# Side-chain substitutions in a nanobody against a DUF523 protein

The target is a bacterial DUF523 domain-containing protein.

Target sequence: MRILVSACLMGLCTRYDGGHCENEELISLGTRHTLIPVCPEQLGGLPTPRVPCERVGDAILSKDGTDHTAAFERGAAEAFKLYKISGCAAAVLKARSPSCGKGPIYDGSFTGKLTDRAGVFAQKLLDAGIQVYDEGEISQIKY

Starting nanobody binder, numbered sequentially like the target: EVQLVESGGGVVQPGGSLRLSCVASRIIFGSYDFAWYRQTPGNQRDWLATINDDGSTSYADSVKGRFTVSRDNAKNTVYLQMNSLRPEDTALYYCRDDKKGYWGQGTLVTVSS

This is the structural model for those sequences.
């Protein structure tokens, strides 16, 4: 089975702060399945490290109000293309991310509050009827 | 490894109230965020509420104003106070830790006249 995964969950240093969120359970899936890593924000042309962003209405903004929506939308489109071309059957994406979060995500206040929305890429997958899991749902993946 | 146990589910009439509890063990409780989810048959689990380690709270629109999440760090317990219950609130309710992603086994809430 081919599974698209957030690159930071595989230990790649693609987070906005230049860190990772390596998940041992996800990496162990790679012994039985093909894991295809993606960082939609990097595919959209954003650097690592980069300023953190949150979804505010229809836009993606950094705390200073700079609009990064176009980069996020480009990255989501490229990540979706990768999903299709690679013949993936599911995705495991980083929770709370403004790109990858399947919901909830941060609410745009930059205060740690959450809202019942999905990130830009995750929403694209959900709208296509694709099964999306976060790093806490790996045991629930249907094979 | 984290262990979460939910309790407090039951049968209640529309307009009624219930308080769910989730006792967590084998963790440094004060450093964890916790969430409540619910699941109806045939559907994915829906997020309802989160309480962060600093006590700040977030709610899904469908429950905002009716449900209140709280924590008692001395008792290693997270609560969900559910008021003004409706038949569509009937579901299996889960507690989840948002650090490691472990789930409890769930407690059933039935809202029925």
């Amino acid at each position: 089975m081919r599974i698209l995964v957030s690159a930071c969950l595989m230990g790649l240093c693609t987070r906005y702060d230049g860190g990772h969120c390596e998940n041992e359970e996800l990496i162990s899936l790679g012994t039985r399945h093909t894991l295809i890593p993606v960082c939609p924000e990097q595919l959209g042309g954003l650097p690592t490290p980069r300023v953190p962003c949150e979804r505010v209405g229809d836009a993606i903004l950094s705390k200073d109000g700079t609009d990064h929506t176009a980069a996020f939308e480009r990255g989501a489109a490229e990540a979706f293309k990768l999903y299709k071309i690679s013949g993936c059957a599911a995705a495991v994406l980083k929770a709370r991310s403004p790109s990858c979060g399947k919901g909830p995500i941060y609410d745009g206040s930059f205060t740690g509050k959450l809202t019942d929305r999905a990130g830009v890429f995750a929403q694209k997958l959900l709208d296509a009827g694709i099964q999306v899991y976060d790093e806490g749902e790996i045991s629930q993946i249907k094979y | 490894e984290v262990q979460l146990v939910e309790s407090g589910g039951g049968v209640v009439q529309p307009g009624g109230s219930l308080r769910l509890s989730c006792v967590a063990s084998r963790i440094i409780f004060g450093s964890y965020d916790f969430a409540w989810y619910r699941q109806t048959p045939g559907n994915q689990r829906d997020w309802l509420a989160t309480i962060n380690d600093d006590g700040s709270t977030s709610y899904a629109d469908s429950v905002k104003g009716r449900f209140t999440v709280s924590r008692d760090n001395a008792k290693n317990t997270v609560y969900l106070q559910m008021n003004s219950l409706r038949p569509e609130d009937t579901a299996l309710y889960y507690c989840r830790d948002d650090k490691k992603g472990y789930w409890g086994q769930g407690t059933l809430v039935t809202v029925s006249s």

Every structure and binding outcome described here comes from computation rather than experiment.

## Y32I

The first variant replaces the binder's Tyr32, a CDR1 residue with no steady target contact. With Y32I, binding is expected to increase relative to the starting design. Ile32 makes no steady contact either, while framework Arg45 comes to rest against target Gln140 and framework Trp47 leaves target Thr115. Any benefit is probably indirect. This variant becomes the template, the best design so far, on which further substitutions are made.

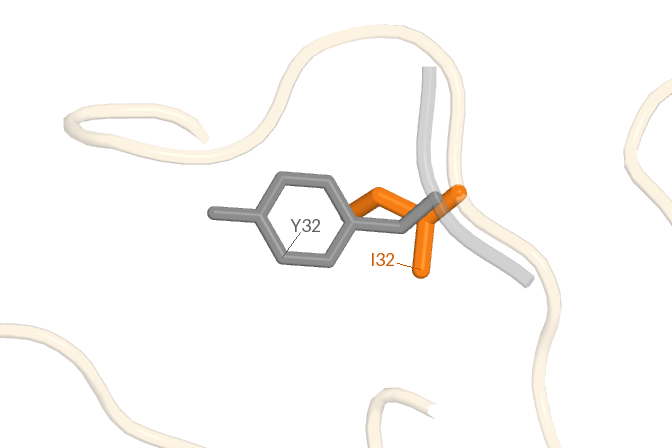
Y32I, with the old side chain in gray and the new in orange; target residues, blue in these close-ups, are too distant to appear. The close-ups each come from a single predicted structure, whose polar contacts are dashed; the text counts only contacts that most of the models share.

## G101E

Gly101, in the binder's CDR3, only grazes target Gly136. With G101E, predicted affinity falls sharply, and no reliable binding pose emerges. One plausible reason is repulsion between the new carboxylate and this acidic stretch of the target, which includes Glu135.

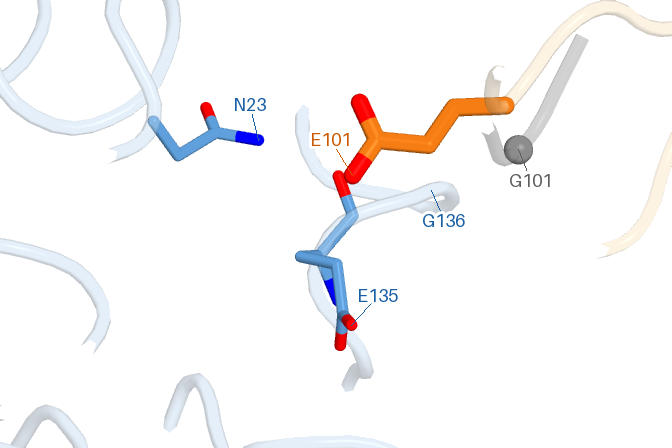
G101E overlaid on the template's pose, near target Asn23, Glu135 and Gly136.

## R96V and G101A

The binder's Arg96, in CDR3, forms a salt bridge with target Asp134, while Gly101 skims target Gly136. The double variant is predicted to engage the target far less strongly than the template and has no dependable pose. Valine cannot pair with a carboxylate, making the lost bridge a likely cause, though alanine may also contribute.

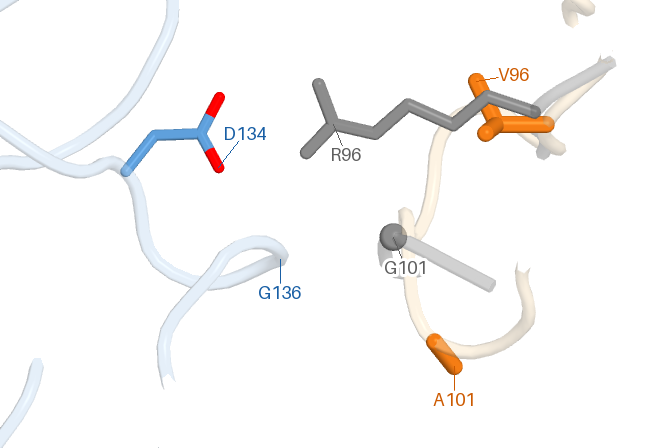
G101A and R96V overlaid on the template's pose, with target Asp134 and Gly136.

## N52D

In CDR2, the binder's Asn52 hydrogen-bonds to the backbone of target Gly112. The N52D variant is modelled as binding more weakly than the template. Asp52 keeps no steady contact. Aspartate resembles asparagine in shape but lacks its amide hydrogens, which suggests that the site needs a hydrogen-bond donor.

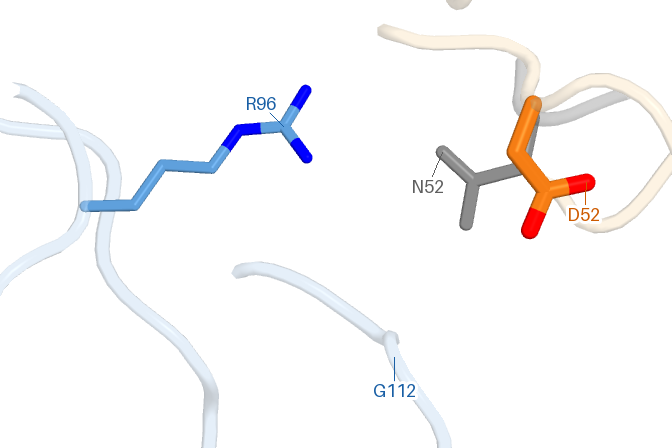
N52D, with target Arg96 and Gly112.

## D33Q and S58Y

The binder's Asp33, in CDR1, forms a salt bridge with the target's own Arg96. Ser58, in CDR2, lies against target Leu114 and hydrogen-bonds to its backbone. In this variant, the binder's predicted hold is much weaker, and its placement is uncertain. Removing a charge and crowding a close backbone contact could each be responsible.

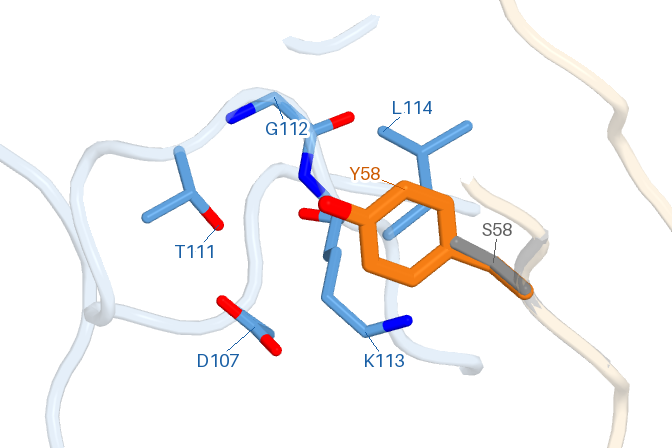
S58Y overlaid on the template's pose, beside target Asp107 and Thr111 through Leu114.

## D33E

This substitution lengthens the binder's Asp33, a partner of target Arg96, while preserving its charge. With the template as the baseline, D33E greatly lowers predicted affinity. Glu33 still forms the salt bridge, but binder Asn52 loses its hydrogen bond to target Gly112. The extra methylene may disturb the spacing of neighboring contacts, so matching charge appears insufficient.

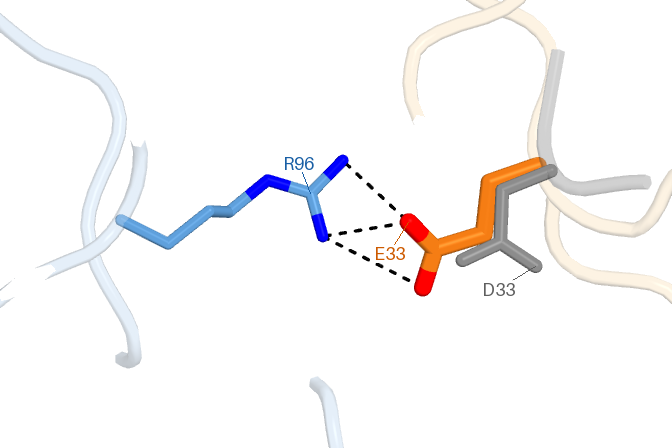
D33E, with target Arg96.

## I28N and T57D

The binder's Ile28, in CDR1, has no steady target contact, and Thr57, in CDR2, now only brushes target Lys113. With both substitutions, binding is expected to increase relative to the template. Asn28 makes no steady contact, whereas Asp57 forms a backbone hydrogen bond and a salt bridge with Lys113. Charge pairing is a reasonable explanation, although neither substitution is tested alone. Both enter the template.

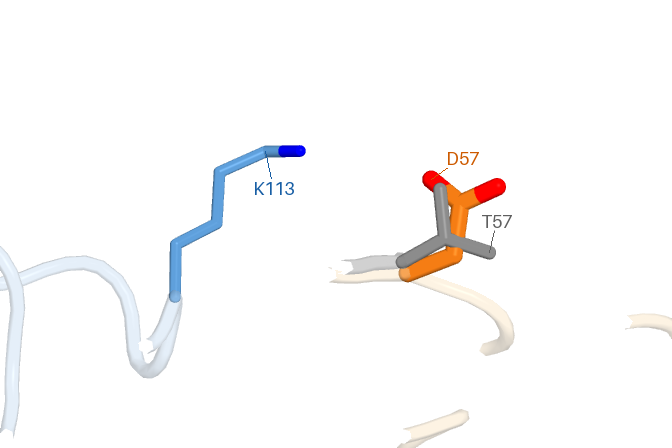
T57D, with target Lys113.

## N52F and G101T

The binder's Asn52 bonds to the backbone of target Gly112, and Gly101 lightly touches target Gly136. With N52F and G101T, computed affinity drops steeply. The binder adopts a different pose, with Phe52 against target Arg15 and Cys21 and Thr101 lacking steady contact. These new contacts apparently cannot replace the original arrangement.

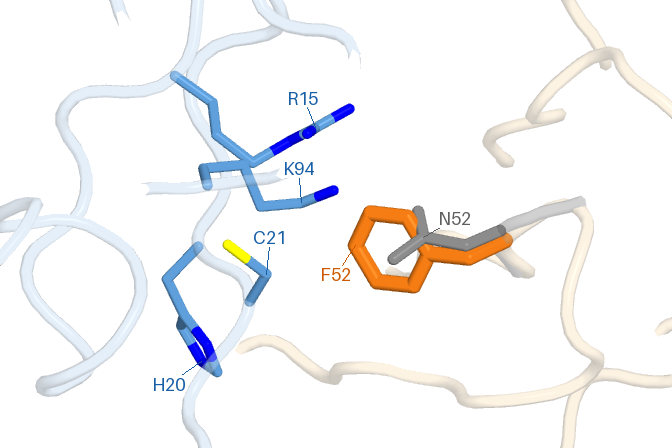
N52F, with the earlier binder overlaid on the new pose, near target Arg15, His20, Cys21 and Lys94.

## D53S

Asp53, in the binder's CDR2, makes no steady contact. The D53S variant is predicted to engage the target about as strongly as the template. Ser53 is likewise unengaged, and a hydrogen bond from framework Gln44 to the backbone of target Val132 disappears with little apparent cost. The template keeps Asp53.

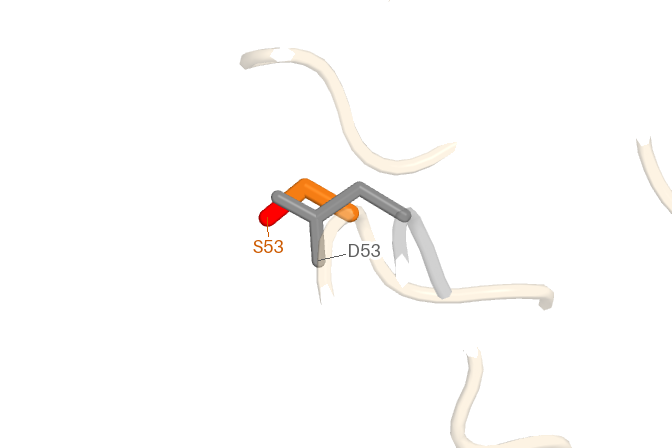
D53S, with no target residue near enough to be drawn.

## D33S and N52L

These substitutions replace the binder's partners for target Arg96 and Gly112, respectively. The variant is modelled as binding far more weakly than the template. Ser33 has no steady contact, and Leu52 rests against Gly112 but cannot hydrogen-bond through its side chain. Nonpolar contact seems poor compensation for two lost polar interactions.

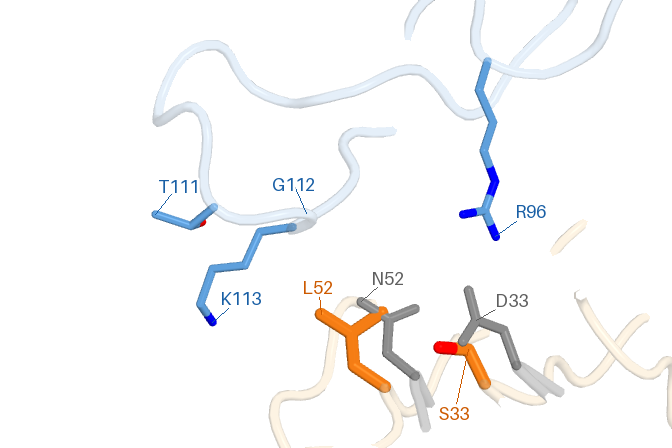
N52L and D33S, with target Arg96, Thr111, Gly112 and Lys113.

## T50W and D98Q

The binder's Thr50, in CDR2, sits against target Leu114, and Asp98, in CDR3, forms a second salt bridge with target Arg96. In this variant, the predicted hold on the target is much weaker. Trp50 spreads across target Arg96, Pro104 and Leu114, and binder Arg96 gains contact with target Gly136. However, Gln98 only grazes the target arginine, and binder Asp33 loses its bridge too. The added packing probably cannot offset the loss of both ion pairs.

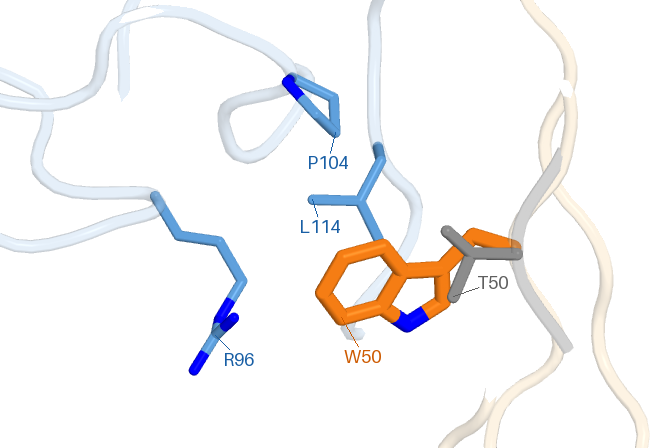
T50W, with target Arg96, Pro104 and Leu114.

## D33P and D57Y

The binder's Asp33 pairs with target Arg96, and Asp57 holds target Lys113 by a salt bridge and a backbone hydrogen bond. Against the template, these substitutions lower predicted affinity. Pro33 and Tyr57 make only glancing contact with the same partners, consistent with a need for acidic groups here. The contacts do not explain why the penalty is smaller than for D33E.

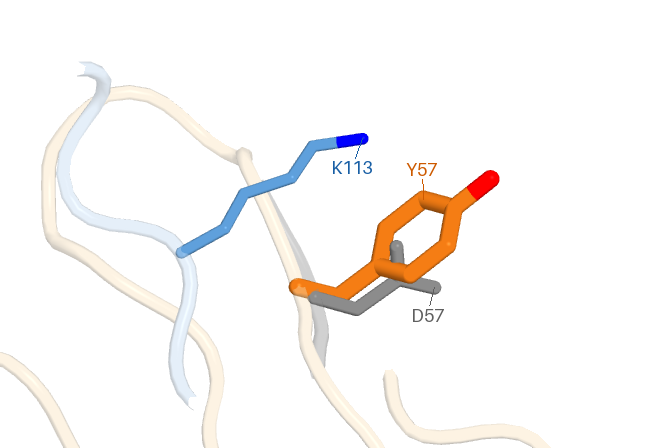
D57Y, with target Lys113.

## S58W

The binder's Ser58 fits against target Leu114 and bonds to its backbone. With S58W, binding is expected to decrease greatly, and no credible pose is found. The indole is probably too large for so close an approach, as the earlier tyrosine may also be.

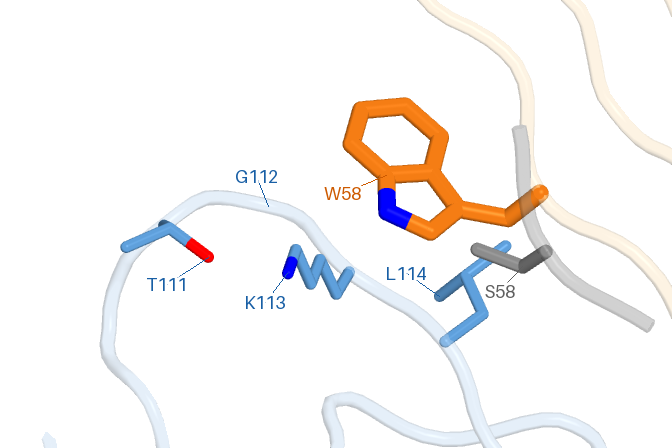
S58W, beside target Thr111, Gly112, Lys113 and Leu114.

## G101S

This variant adds a small polar side chain at binder Gly101, which skims target Gly136. With G101S, predicted affinity stays about where it was. Ser101 hydrogen-bonds to target Glu25, but binder Lys99 approaches the like-charged target Arg96, and framework Ala60 loses contact with target Asp116. These effects may cancel, and the substitution is not kept.

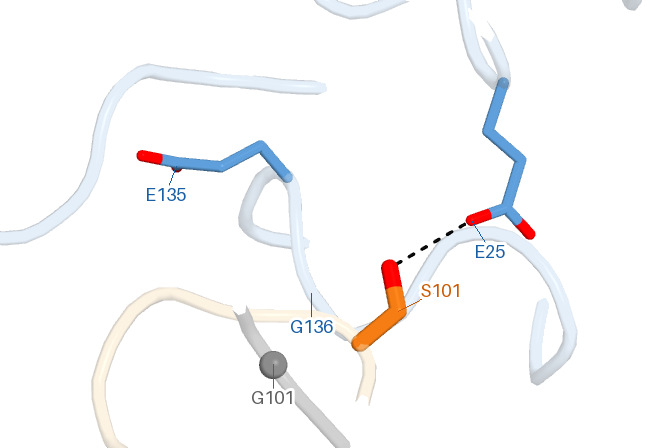
G101S, with target Glu25, Glu135 and Gly136.

## N52E and D57Y

The binder's Asn52 bonds to target Gly112, while Asp57 pairs with target Lys113. This variant is predicted to engage the target far less strongly than the template. Glu52 trades the Gly112 bond for a salt bridge with target Arg96, and Tyr57 retains only the backbone bond to Lys113. Another acid at an arginine already served by two aspartates may add too little to cover these losses.

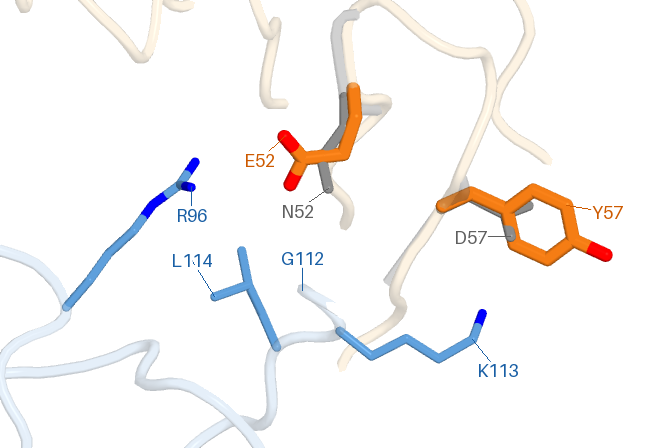
N52E and D57Y, with target Arg96, Gly112, Lys113 and Leu114.

## G101F

An aromatic residue replaces binder Gly101, whose contact with target Gly136 is marginal. The variant is modelled as binding more strongly than the template. Phe101 lies against target Glu135 and Gly136, although binder Ala60 leaves target Asp116. The ring probably covers this loop without the charge penalty suspected for glutamate. G101F joins the template.

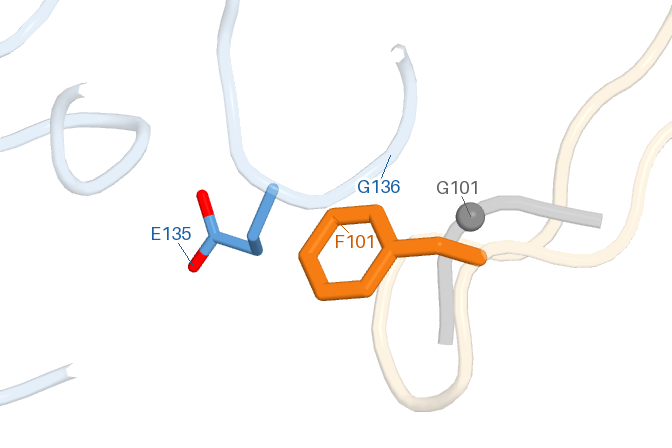
G101F, with target Glu135 and Gly136.

## R96N and F101Y

The binder's Arg96 pairs with target Asp134, and Phe101 covers target Glu135 and Gly136. In this variant, the predicted hold is far weaker, with no reliable pose. As with R96V, loss of the positive charge is a likely cause, but the added tyrosine hydroxyl cannot be ruled out.

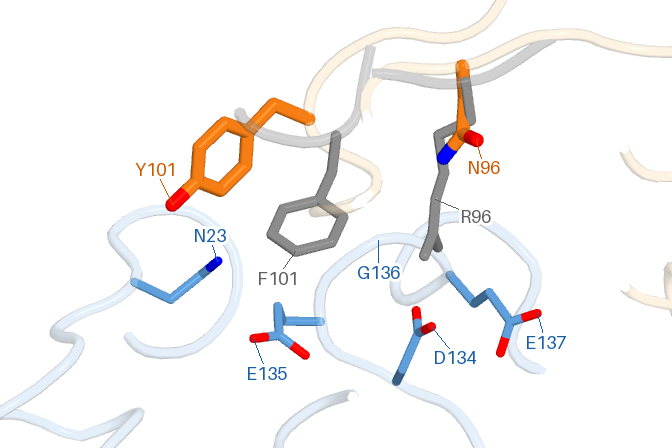
F101Y and R96N overlaid on the template's pose, with target Asn23 and Asp134 through Glu137.

## What the target asks of a binder

The best design carries I28N, Y32I, T57D and G101F. It has a confidently modelled interface and is predicted to bind far better than the starting nanobody.

Final sequence: EVQLVESGGGVVQPGGSLRLSCVASRINFGSIDFAWYRQTPGNQRDWLATINDDGSDSYADSVKGRFTVSRDNAKNTVYLQMNSLRPEDTALYYCRDDKKFYWGQGTLVTVSS

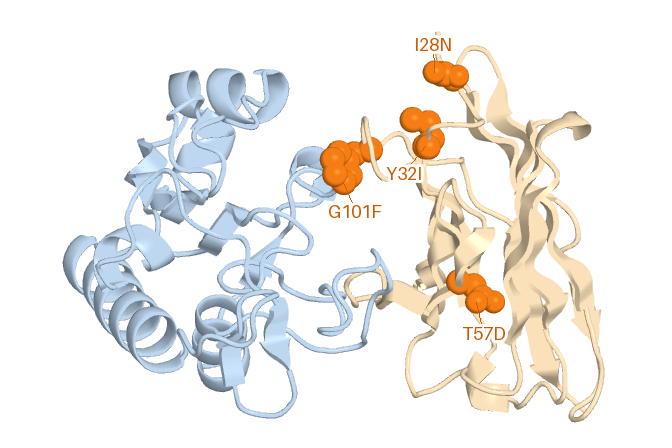
The final complex, with the target in pale blue, the binder in pale orange and the substituted side chains as orange spheres.

The predictions favor complementary charges on a site made largely of loops: binder Asp33 and Asp98 for target Arg96, and binder Arg96 for target Asp134. Along target Gly112 to Leu114, they favor compact polar residues, with Asn52, Asp57 and Ser58 making backbone hydrogen bonds and Thr50 touching Leu114. Asp57 can also form a salt bridge with Lys113, though the final model retains only the backbone bond.

Phenylalanine is favored at binder position 101, over target Glu135 and Gly136, and isoleucine over tyrosine at 32, outside the steady contacts. The framework adds untested support: Trp47 against target Pro104 and Asp116, Arg45 against Gln140, and Gln44 and Trp103 bonding to the backbones of Val132 and Gly136.

The predictions argue against lengthening the binder's Asp33, replacing the Asn52 amide, or placing a large ring at 58 or glutamate at 101. Removing the charge at 33, 96 or 98 also looks unfavorable, although that evidence comes only from paired substitutions.